The peptidase M41 domain-containing protein from Kutzneria poses a mixed chemical problem. Its site offers a strand edge, whose backbone groups can take hydrogen-bond partners, amid charged, aromatic and aliphatic side chains. A binder must make up for the water it displaces from each of them.

Target sequence: MSRNRADVEDVRPIVAAHEVGHLIAFQLADVKIIEVRLFGSRIRAEGYVQADVDPPRDAAQAHAVLVGVFAGVAAGHRWCDRHGLTHLVGEDVHDRVAYRDLRRKPLFRDVDRAEAVADARRLVRRHWSRIERLAPVLAARGFLPPDAS

Starting minibinder, 68 residues: MEELIKIFKKMTPETRENLIRALESIASFPSDNIAVAGAGSGSGFMEIVNGLKKDKEKVREFVKIVKQ

Modelled complex:
Amino acid sequence: MSRNRADVEDVRPIVAAHEVGHLIAFQLADVKIIEVRLFGSRIRAEGYVQADVDPPRDAAQAHAVLVGVFAGVAAGHRWCDRHGLTHLVGEDVHDRVAYRDLRRKPLFRDVDRAEAVADARRLVRRHWSRIERLAPVLAARGFLPPDAS
Amino acid sequence: MEELIKIFKKMTPETRENLIRALESIASFPSDNIAVAGAGSGSGFMEIVNGLKKDKEKVREFVKIVKQ
């Protein structure tokens, strides 16, 4: 127990970037965002974004929603890559559940997964300055308003 | 239900508060298809959310039990 935080990776910024990735992508998908929250300690942080995503209005919105499901891990990975941090093991486990559940539904089932993943990575790159600015705010405050810009 | 309550009771107060908030949001919205996406640390938070979110009556029941 004499070891201190040098032995413990701080995951709050990574989780924050992950959630901001979801937030930005769901804003661009034009879906109703209910909450964005982050809580827990630096080693046991958790976060979530709630959005009303089904049914989508059309095929384009269905695609954008699934892009948003993949944007979390895309942002978290980019945060780690740019800050010299190790990717979180199992970071996207619950997002994969969300994808699996949506993937079976009308319009969502027609979305090409590889295309949505690629679009999520591009979206994160395109909006990186927003992610880098908002992630520390989310980590410090524990929430963001759905319309944070 | 009893297993989920057991998991809930092992959570920190902060995690409990956020879980109740997330579940109440799901129960209050008319849509049956609110997505909850996020990264977790193994507290059981997302497991409870995902286990209950498709059945709003069970969400309400769980919230009622844990808030008493």

All structures here are computer models, and every effect on binding is predicted from them rather than measured. Each round mutates the parent, the best design so far.

## Round 1: Position 22

Ala22→Leu enlarges a residue in the binder's second helix that rests against target Tyr48 and makes a backbone hydrogen bond to Gln50. The mutation is predicted to benefit binding, and the variant becomes the parent. Leucine lies against both target residues, probably burying more surface.

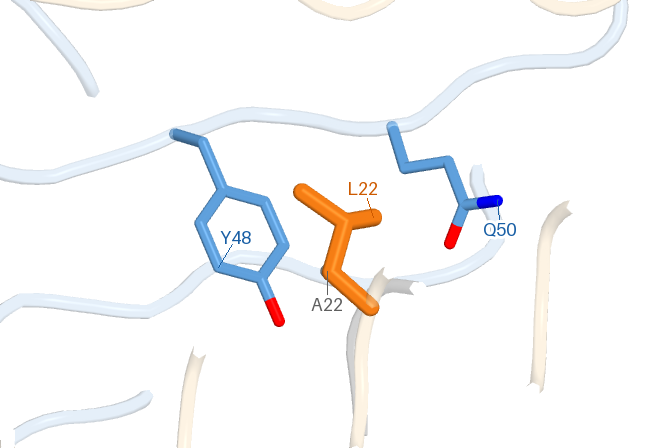
Ala22→Leu beside target Tyr48 and Gln50, with the old side chain gray, the new one orange and target residues blue. These views use one predicted model apiece and draw its polar contacts as dashes; only those that persist from model to model count as bonds in the text.

## Round 2: Positions 37 and 38

Ala37→Phe alters a binder strand residue that touches target His22 and pairs with the Val49 backbone. Gly38→Ala alters its loop neighbour, whose backbone bonds to target Asp95. Predicted binding is steady, so the parent stays. The ring reaches a hydrophobic pocket of target Phe26, Val53, Val69, Ala98 and Leu102, but binder Ser41 loses contacts, so gain and loss may cancel.

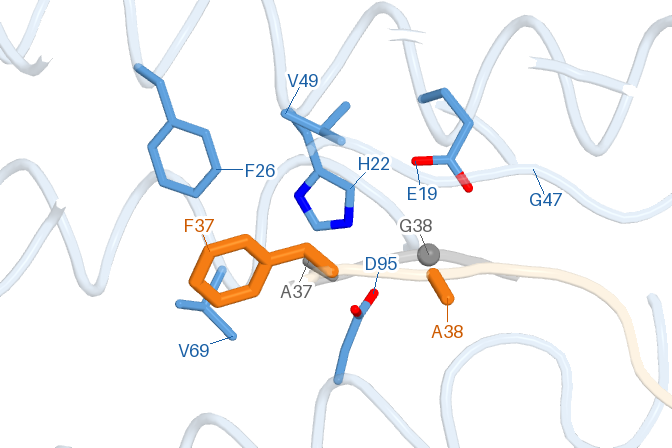
Ala37→Phe and Gly38→Ala with target His22, Phe26, Val69 and Asp95.

## Round 3: Positions 21, 29 and 36

Arg21→Tyr, Phe29→Glu and Val36→Ala replace, respectively, a salt bridge to target Glu35, a loop contact with target Ile34 and a strand contact with target Tyr48. Versus the parent, the variant is predicted to bind far worse. Tyrosine hydrogen-bonds to target Glu35 and glutamate pairs with target Lys32, but alanine only grazes its neighbours. The lost packing and original salt bridge may outweigh these additions.

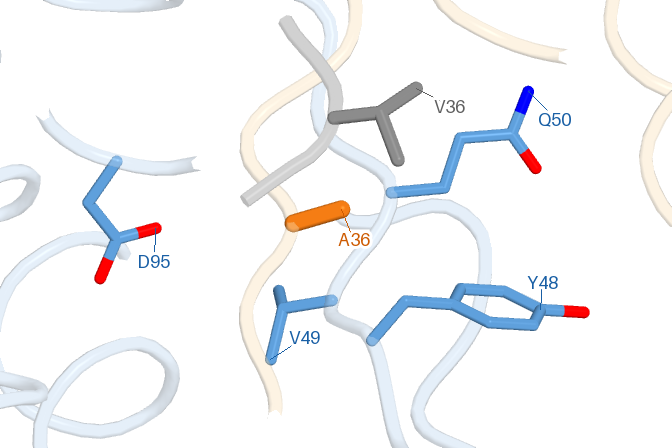
Val36→Ala near target Tyr48, Val49 and Gln50.

## Round 4: Positions 21 and 26

In the second helix, Arg21→Gln replaces the arginine lying against target Glu35 and Arg37, while Ile26→Phe changes a residue that just brushes target Gln50. With both applied, binding is expected to go down. Glutamine retains only a hydrogen bond to target Glu35 and phenylalanine gains nothing, which suggests a cost to removing the arginine.

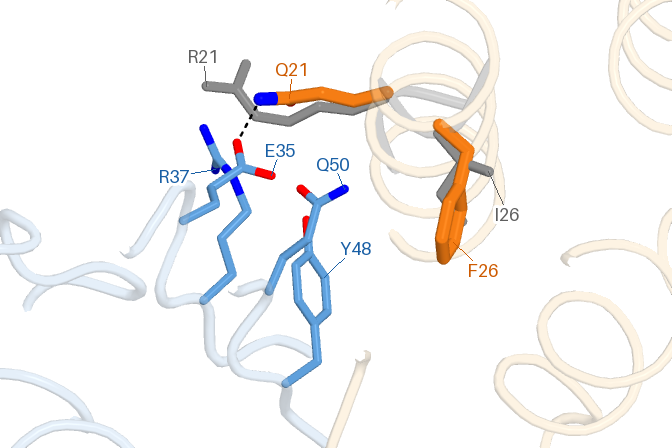
Arg21→Gln and Ile26→Phe with target Glu35, Arg37 and Gln50.

## Round 5: Positions 37, 45 and 46

Ala37→Gln, beside target His22, accompanies Phe45→Trp and Met46→Asn in the third helix, where phenylalanine contacts target Phe39 and Tyr48 and methionine contacts target His94. This variant is modelled as binding far less tightly than the parent. Glutamine hydrogen-bonds to target Asp95, asparagine does so to target His94, and tryptophan spreads further. The added contacts do not explain the decline, though burying polar amides may be costly.

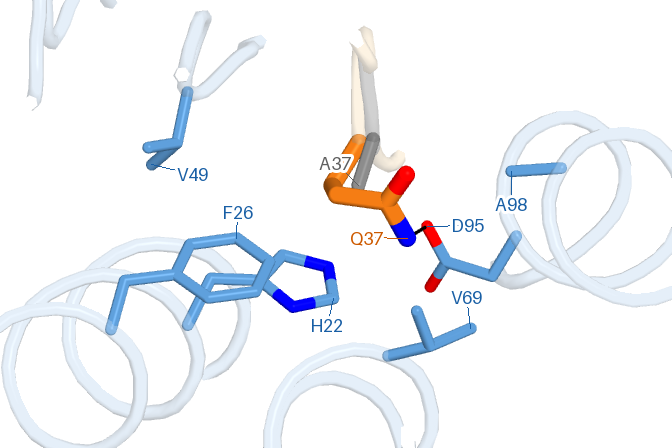
Ala37→Gln among target His22, Phe26 and Asp95.

## Round 6: Positions 22 and 41

Leu22→Phe enlarges the residue on target Tyr48 and Gln50, and Ser41→Asn replaces a loop serine hydrogen-bonded to target Glu46 and the Arg44 backbone. The pair is predicted to be detrimental to binding. Phenylalanine finds no new partners and asparagine loses both hydrogen bonds, a plausible source of the penalty.

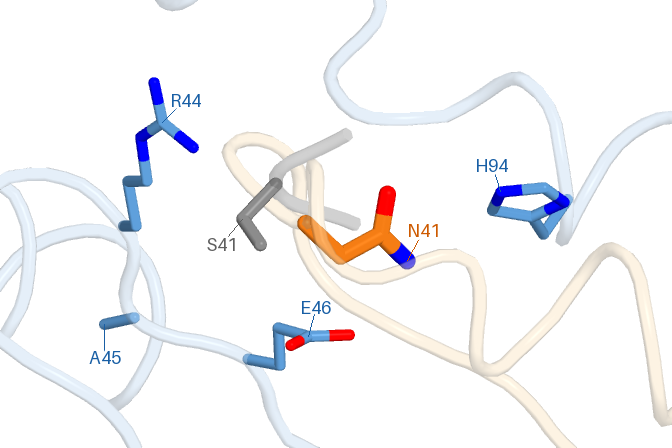
Ser41→Asn beside target Arg44 and Glu46.

## Round 7: Positions 33, 35 and 41

Asn33→Arg changes a loop residue hydrogen-bonded to target Asp52, Val53 and Asp54. With it come Ala35→Asp, on the strand against target Val53, and Ser41→Trp, at target Arg44 and Glu46. For this combination, computed binding is lower. Both loop positions lose their hydrogen bonds, and aspartate brings a charge against target Leu102. Any of these could contribute.

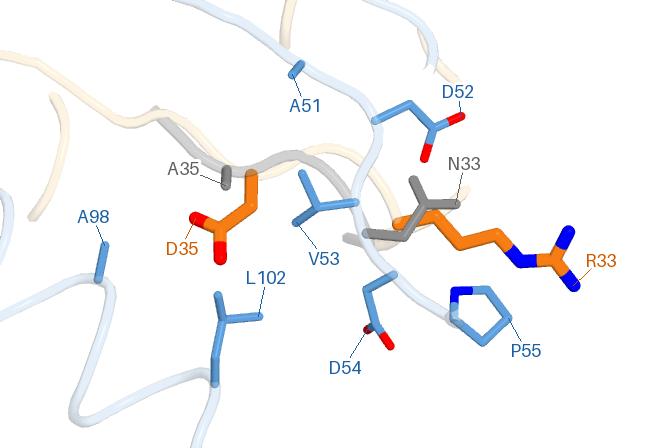
Asn33→Arg and Ala35→Asp with target Asp52, Val53, Asp54 and Leu102.

## Round 8: Positions 29 and 35

Phe29→Gln alters the contact with target Ile34, and Ala35→Tyr enlarges the residue that touches target Val53 and pairs with the Ala51 backbone. Versus the parent, the variant is predicted to bind better, and both mutations are carried forward. Glutamine adds a hydrogen bond to target Lys32, while tyrosine enters the hydrophobic pocket. Filling it is a likely benefit, although the two effects are not separated.

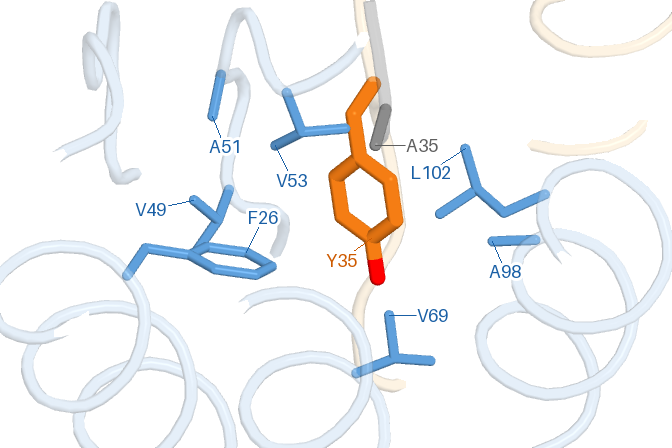
Ala35→Tyr among target Phe26, Val53, Val69, Ala98 and Leu102.

## Round 9: Positions 14, 21 and 47

Glu14→Arg and Arg21→Glu reverse two charges in the second helix. The original glutamate touches target Phe39 and bonds to the Gly40 backbone, and the arginine pairs with target Glu35. Glu47→Tyr changes a residue scarcely reaching target His94. If all three are applied, predicted binding falls sharply. Binder Arg14 has no stable partner, Glu21 switches to target Arg37, and the tyrosine remains peripheral. Other second-helix contacts vanish too, suggesting that it sits less well.

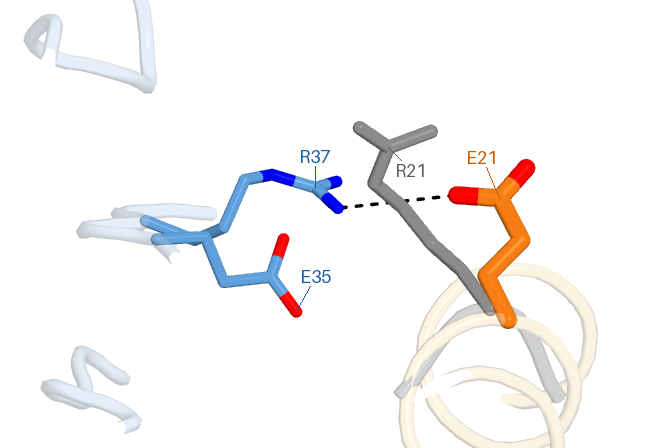
Arg21→Glu with target Glu35 and Arg37.

## Round 10: Positions 36 and 47

Val36→Ser replaces the valine against target Tyr48 and Gln50, and Glu47→Gln revisits the marginal contact with target His94. The variant is expected to bind much less tightly than the parent. Serine hardly meets the target, and glutamine makes no lasting contact. As in round 3, losing valine's nonpolar packing is a likely cause.

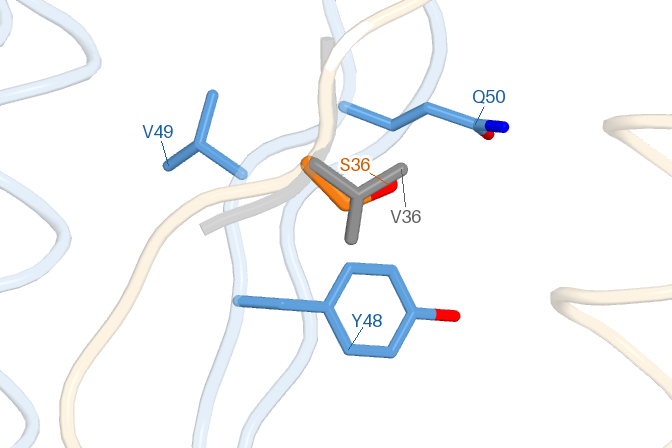
Val36→Ser near target Tyr48, Val49 and Gln50.

## Round 11: Positions 34 and 37

Ile34→Leu changes a strand residue touching the target's own Ile34, Gln50 and Asp52. Ala37→Pro changes one paired with target Val49 and touching Asp95. Together they are predicted to be strongly detrimental. Leucine loses target Ile34, and proline rests on target His22 and Val49. A backbone bond to the latter persists, but proline lacks an amide hydrogen and probably suits strand pairing poorly.

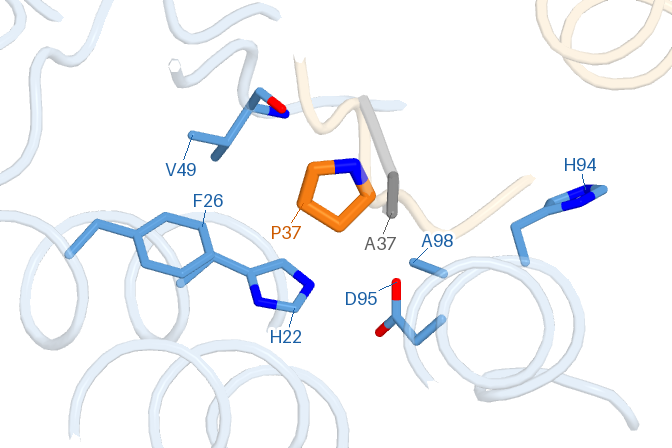
Ala37→Pro beside target His22, Val49 and Asp95.

## Round 12: Positions 12, 35 and 37

Tyr35→Ala removes the ring from the pocket, Ala37→Phe adds one beside target Val49 and Asp95, and Thr12→Ser alters a loop residue with no regular target partner. Predicted binding is about level, and the parent is retained. Binder Phe37 takes over the tyrosine's pocket contacts, suggesting that either position can supply the ring.

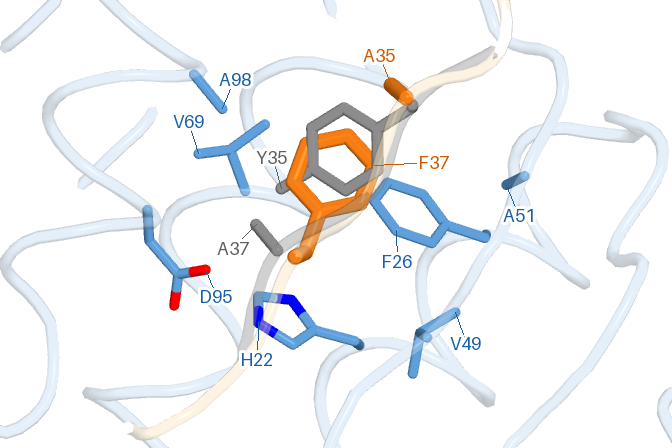
Ala37→Phe and Tyr35→Ala with target His22, Phe26, Val69 and Ala98.

## Round 13: Position 14

Glu14→Asp shortens the side chain that meets target Phe39 and Gly40. The variant is predicted to bind about as well as the parent, which stays. Aspartate leaves target Phe39 but keeps the Gly40 backbone bond, so that packing appears dispensable.

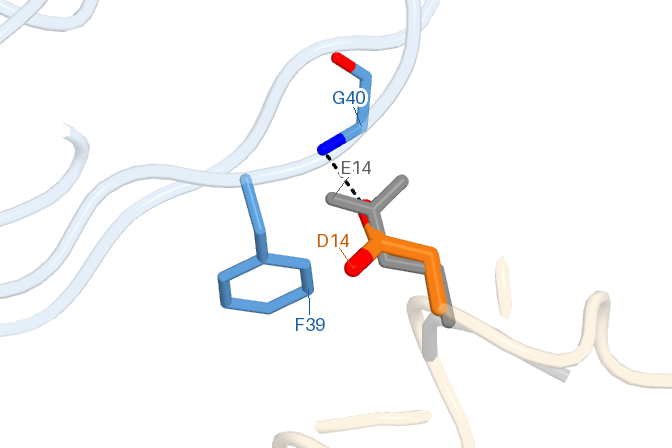
Glu14→Asp beside target Phe39 and Gly40.

## Round 14: Positions 14 and 39

Glu14→Phe replaces the same glutamate. Ala39→Gln enlarges a loop residue tucked against target Val15 and His18, its backbone bonded to target Glu19 and Gly47. With both applied, binding is expected to drop steeply. Phenylalanine touches target Phe39 but loses the Gly40 bond. Glutamine bonds to target His18 and reaches Glu91, yet may crowd a space suited to alanine.

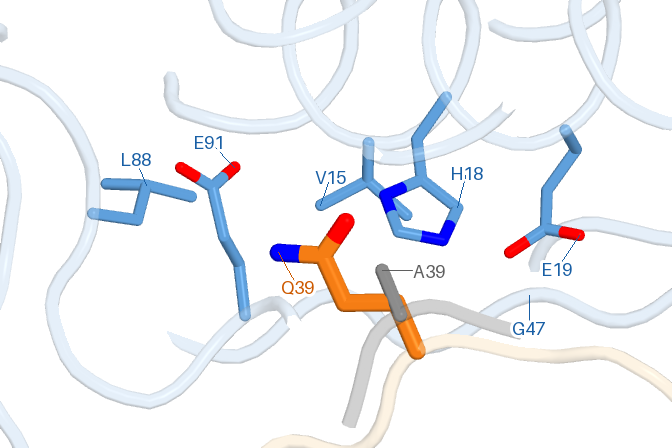
Ala39→Gln among target Val15, His18, Glu19 and Glu91.

## Round 15: Positions 14, 35 and 37

Glu14→Asp, at target Phe39 and Gly40, joins Tyr35→Trp in the pocket and Ala37→Phe beside target Val49 and Asp95. This variant is predicted to bind more tightly and becomes the parent. Aspartate keeps its hydrogen bond, phenylalanine fills the pocket, and tryptophan covers target Val53, Ala98 and Leu102 while extending to Asp101 and Lys105. The rings probably complement each other, though neither is tested alone.

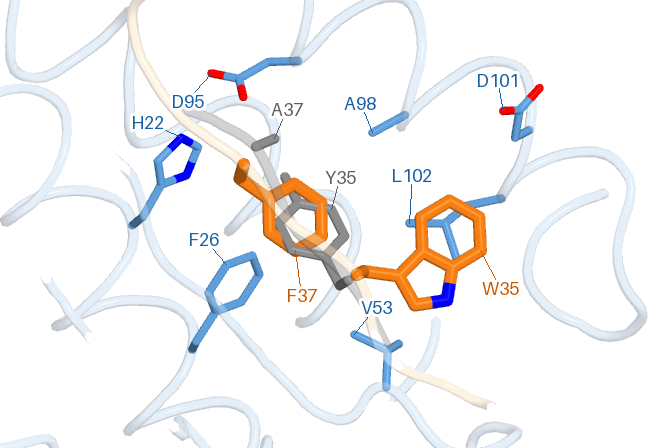
Tyr35→Trp and Ala37→Phe with target Phe26, Val53, Ala98, Asp101 and Leu102.

## Round 16: Positions 37, 39 and 45

Phe37→Trp enlarges the pocket ring, Ala39→Tyr replaces the methyl against target Val15 and His18, and Phe45→His changes the ring on target Phe39 and Tyr48. Relative to the parent, the set is predicted to be highly detrimental. Tryptophan trades target Leu102 for Asp95, tyrosine loses target His18 while reaching Leu88 and Glu91, and histidine leaves both aromatic partners for target Glu46. Crowding and lost aromatic packing may both contribute.

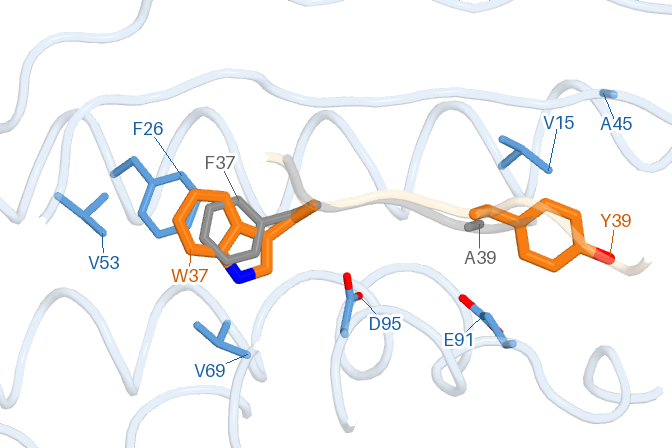
Phe37→Trp and Ala39→Tyr with target Val15, Phe26, Glu91 and Asp95.

## What the target favors

The best design comes from round 15. It carries Glu14→Asp, Ala22→Leu, Phe29→Gln, Ala35→Trp and Ala37→Phe, and is predicted to bind far better than the start, with a confidently modelled interface.

Final sequence: MEELIKIFKKMTPDTRENLIRLLESIASQPSDNIWVFGAGSGSGFMEIVNGLKKDKEKVREFVKIVKQ

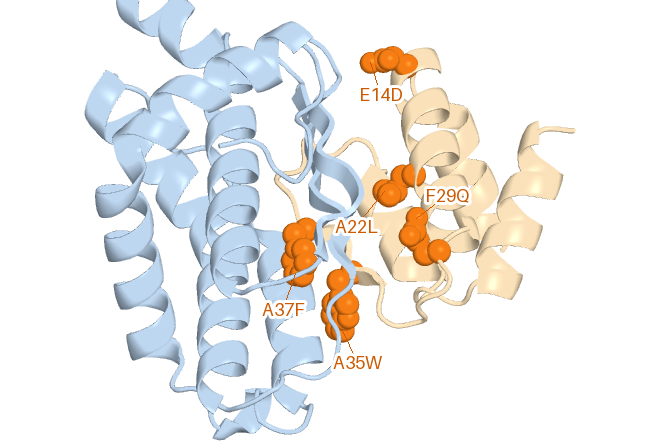
The final complex, with the target pale blue, the binder pale orange and side chains that differ from the start as orange spheres.

The predictions favor a binder strand paired with the backbone of target Val49 and Ala51, placing binder Phe37 in the hydrophobic pocket and Trp35 alongside. They also favor nonpolar cover for target Tyr48, supplied by binder Leu22, Val36 and Phe45. Around this core, the preferred binder has small residues at Ala39 and Ser41, hydrogen-bonding Asn33, and either acidic residue at position 14. Binder Arg21 is retained, although its salt bridge is absent from the final model.

Designs fare worse in the predictions when they shrink binder Val36, enlarge positions 39 or 41, replace Arg21, or put aspartate at 35 or glutamine, proline or tryptophan at 37. These cautions come from combined mutations, so each one's individual cost remains uncertain.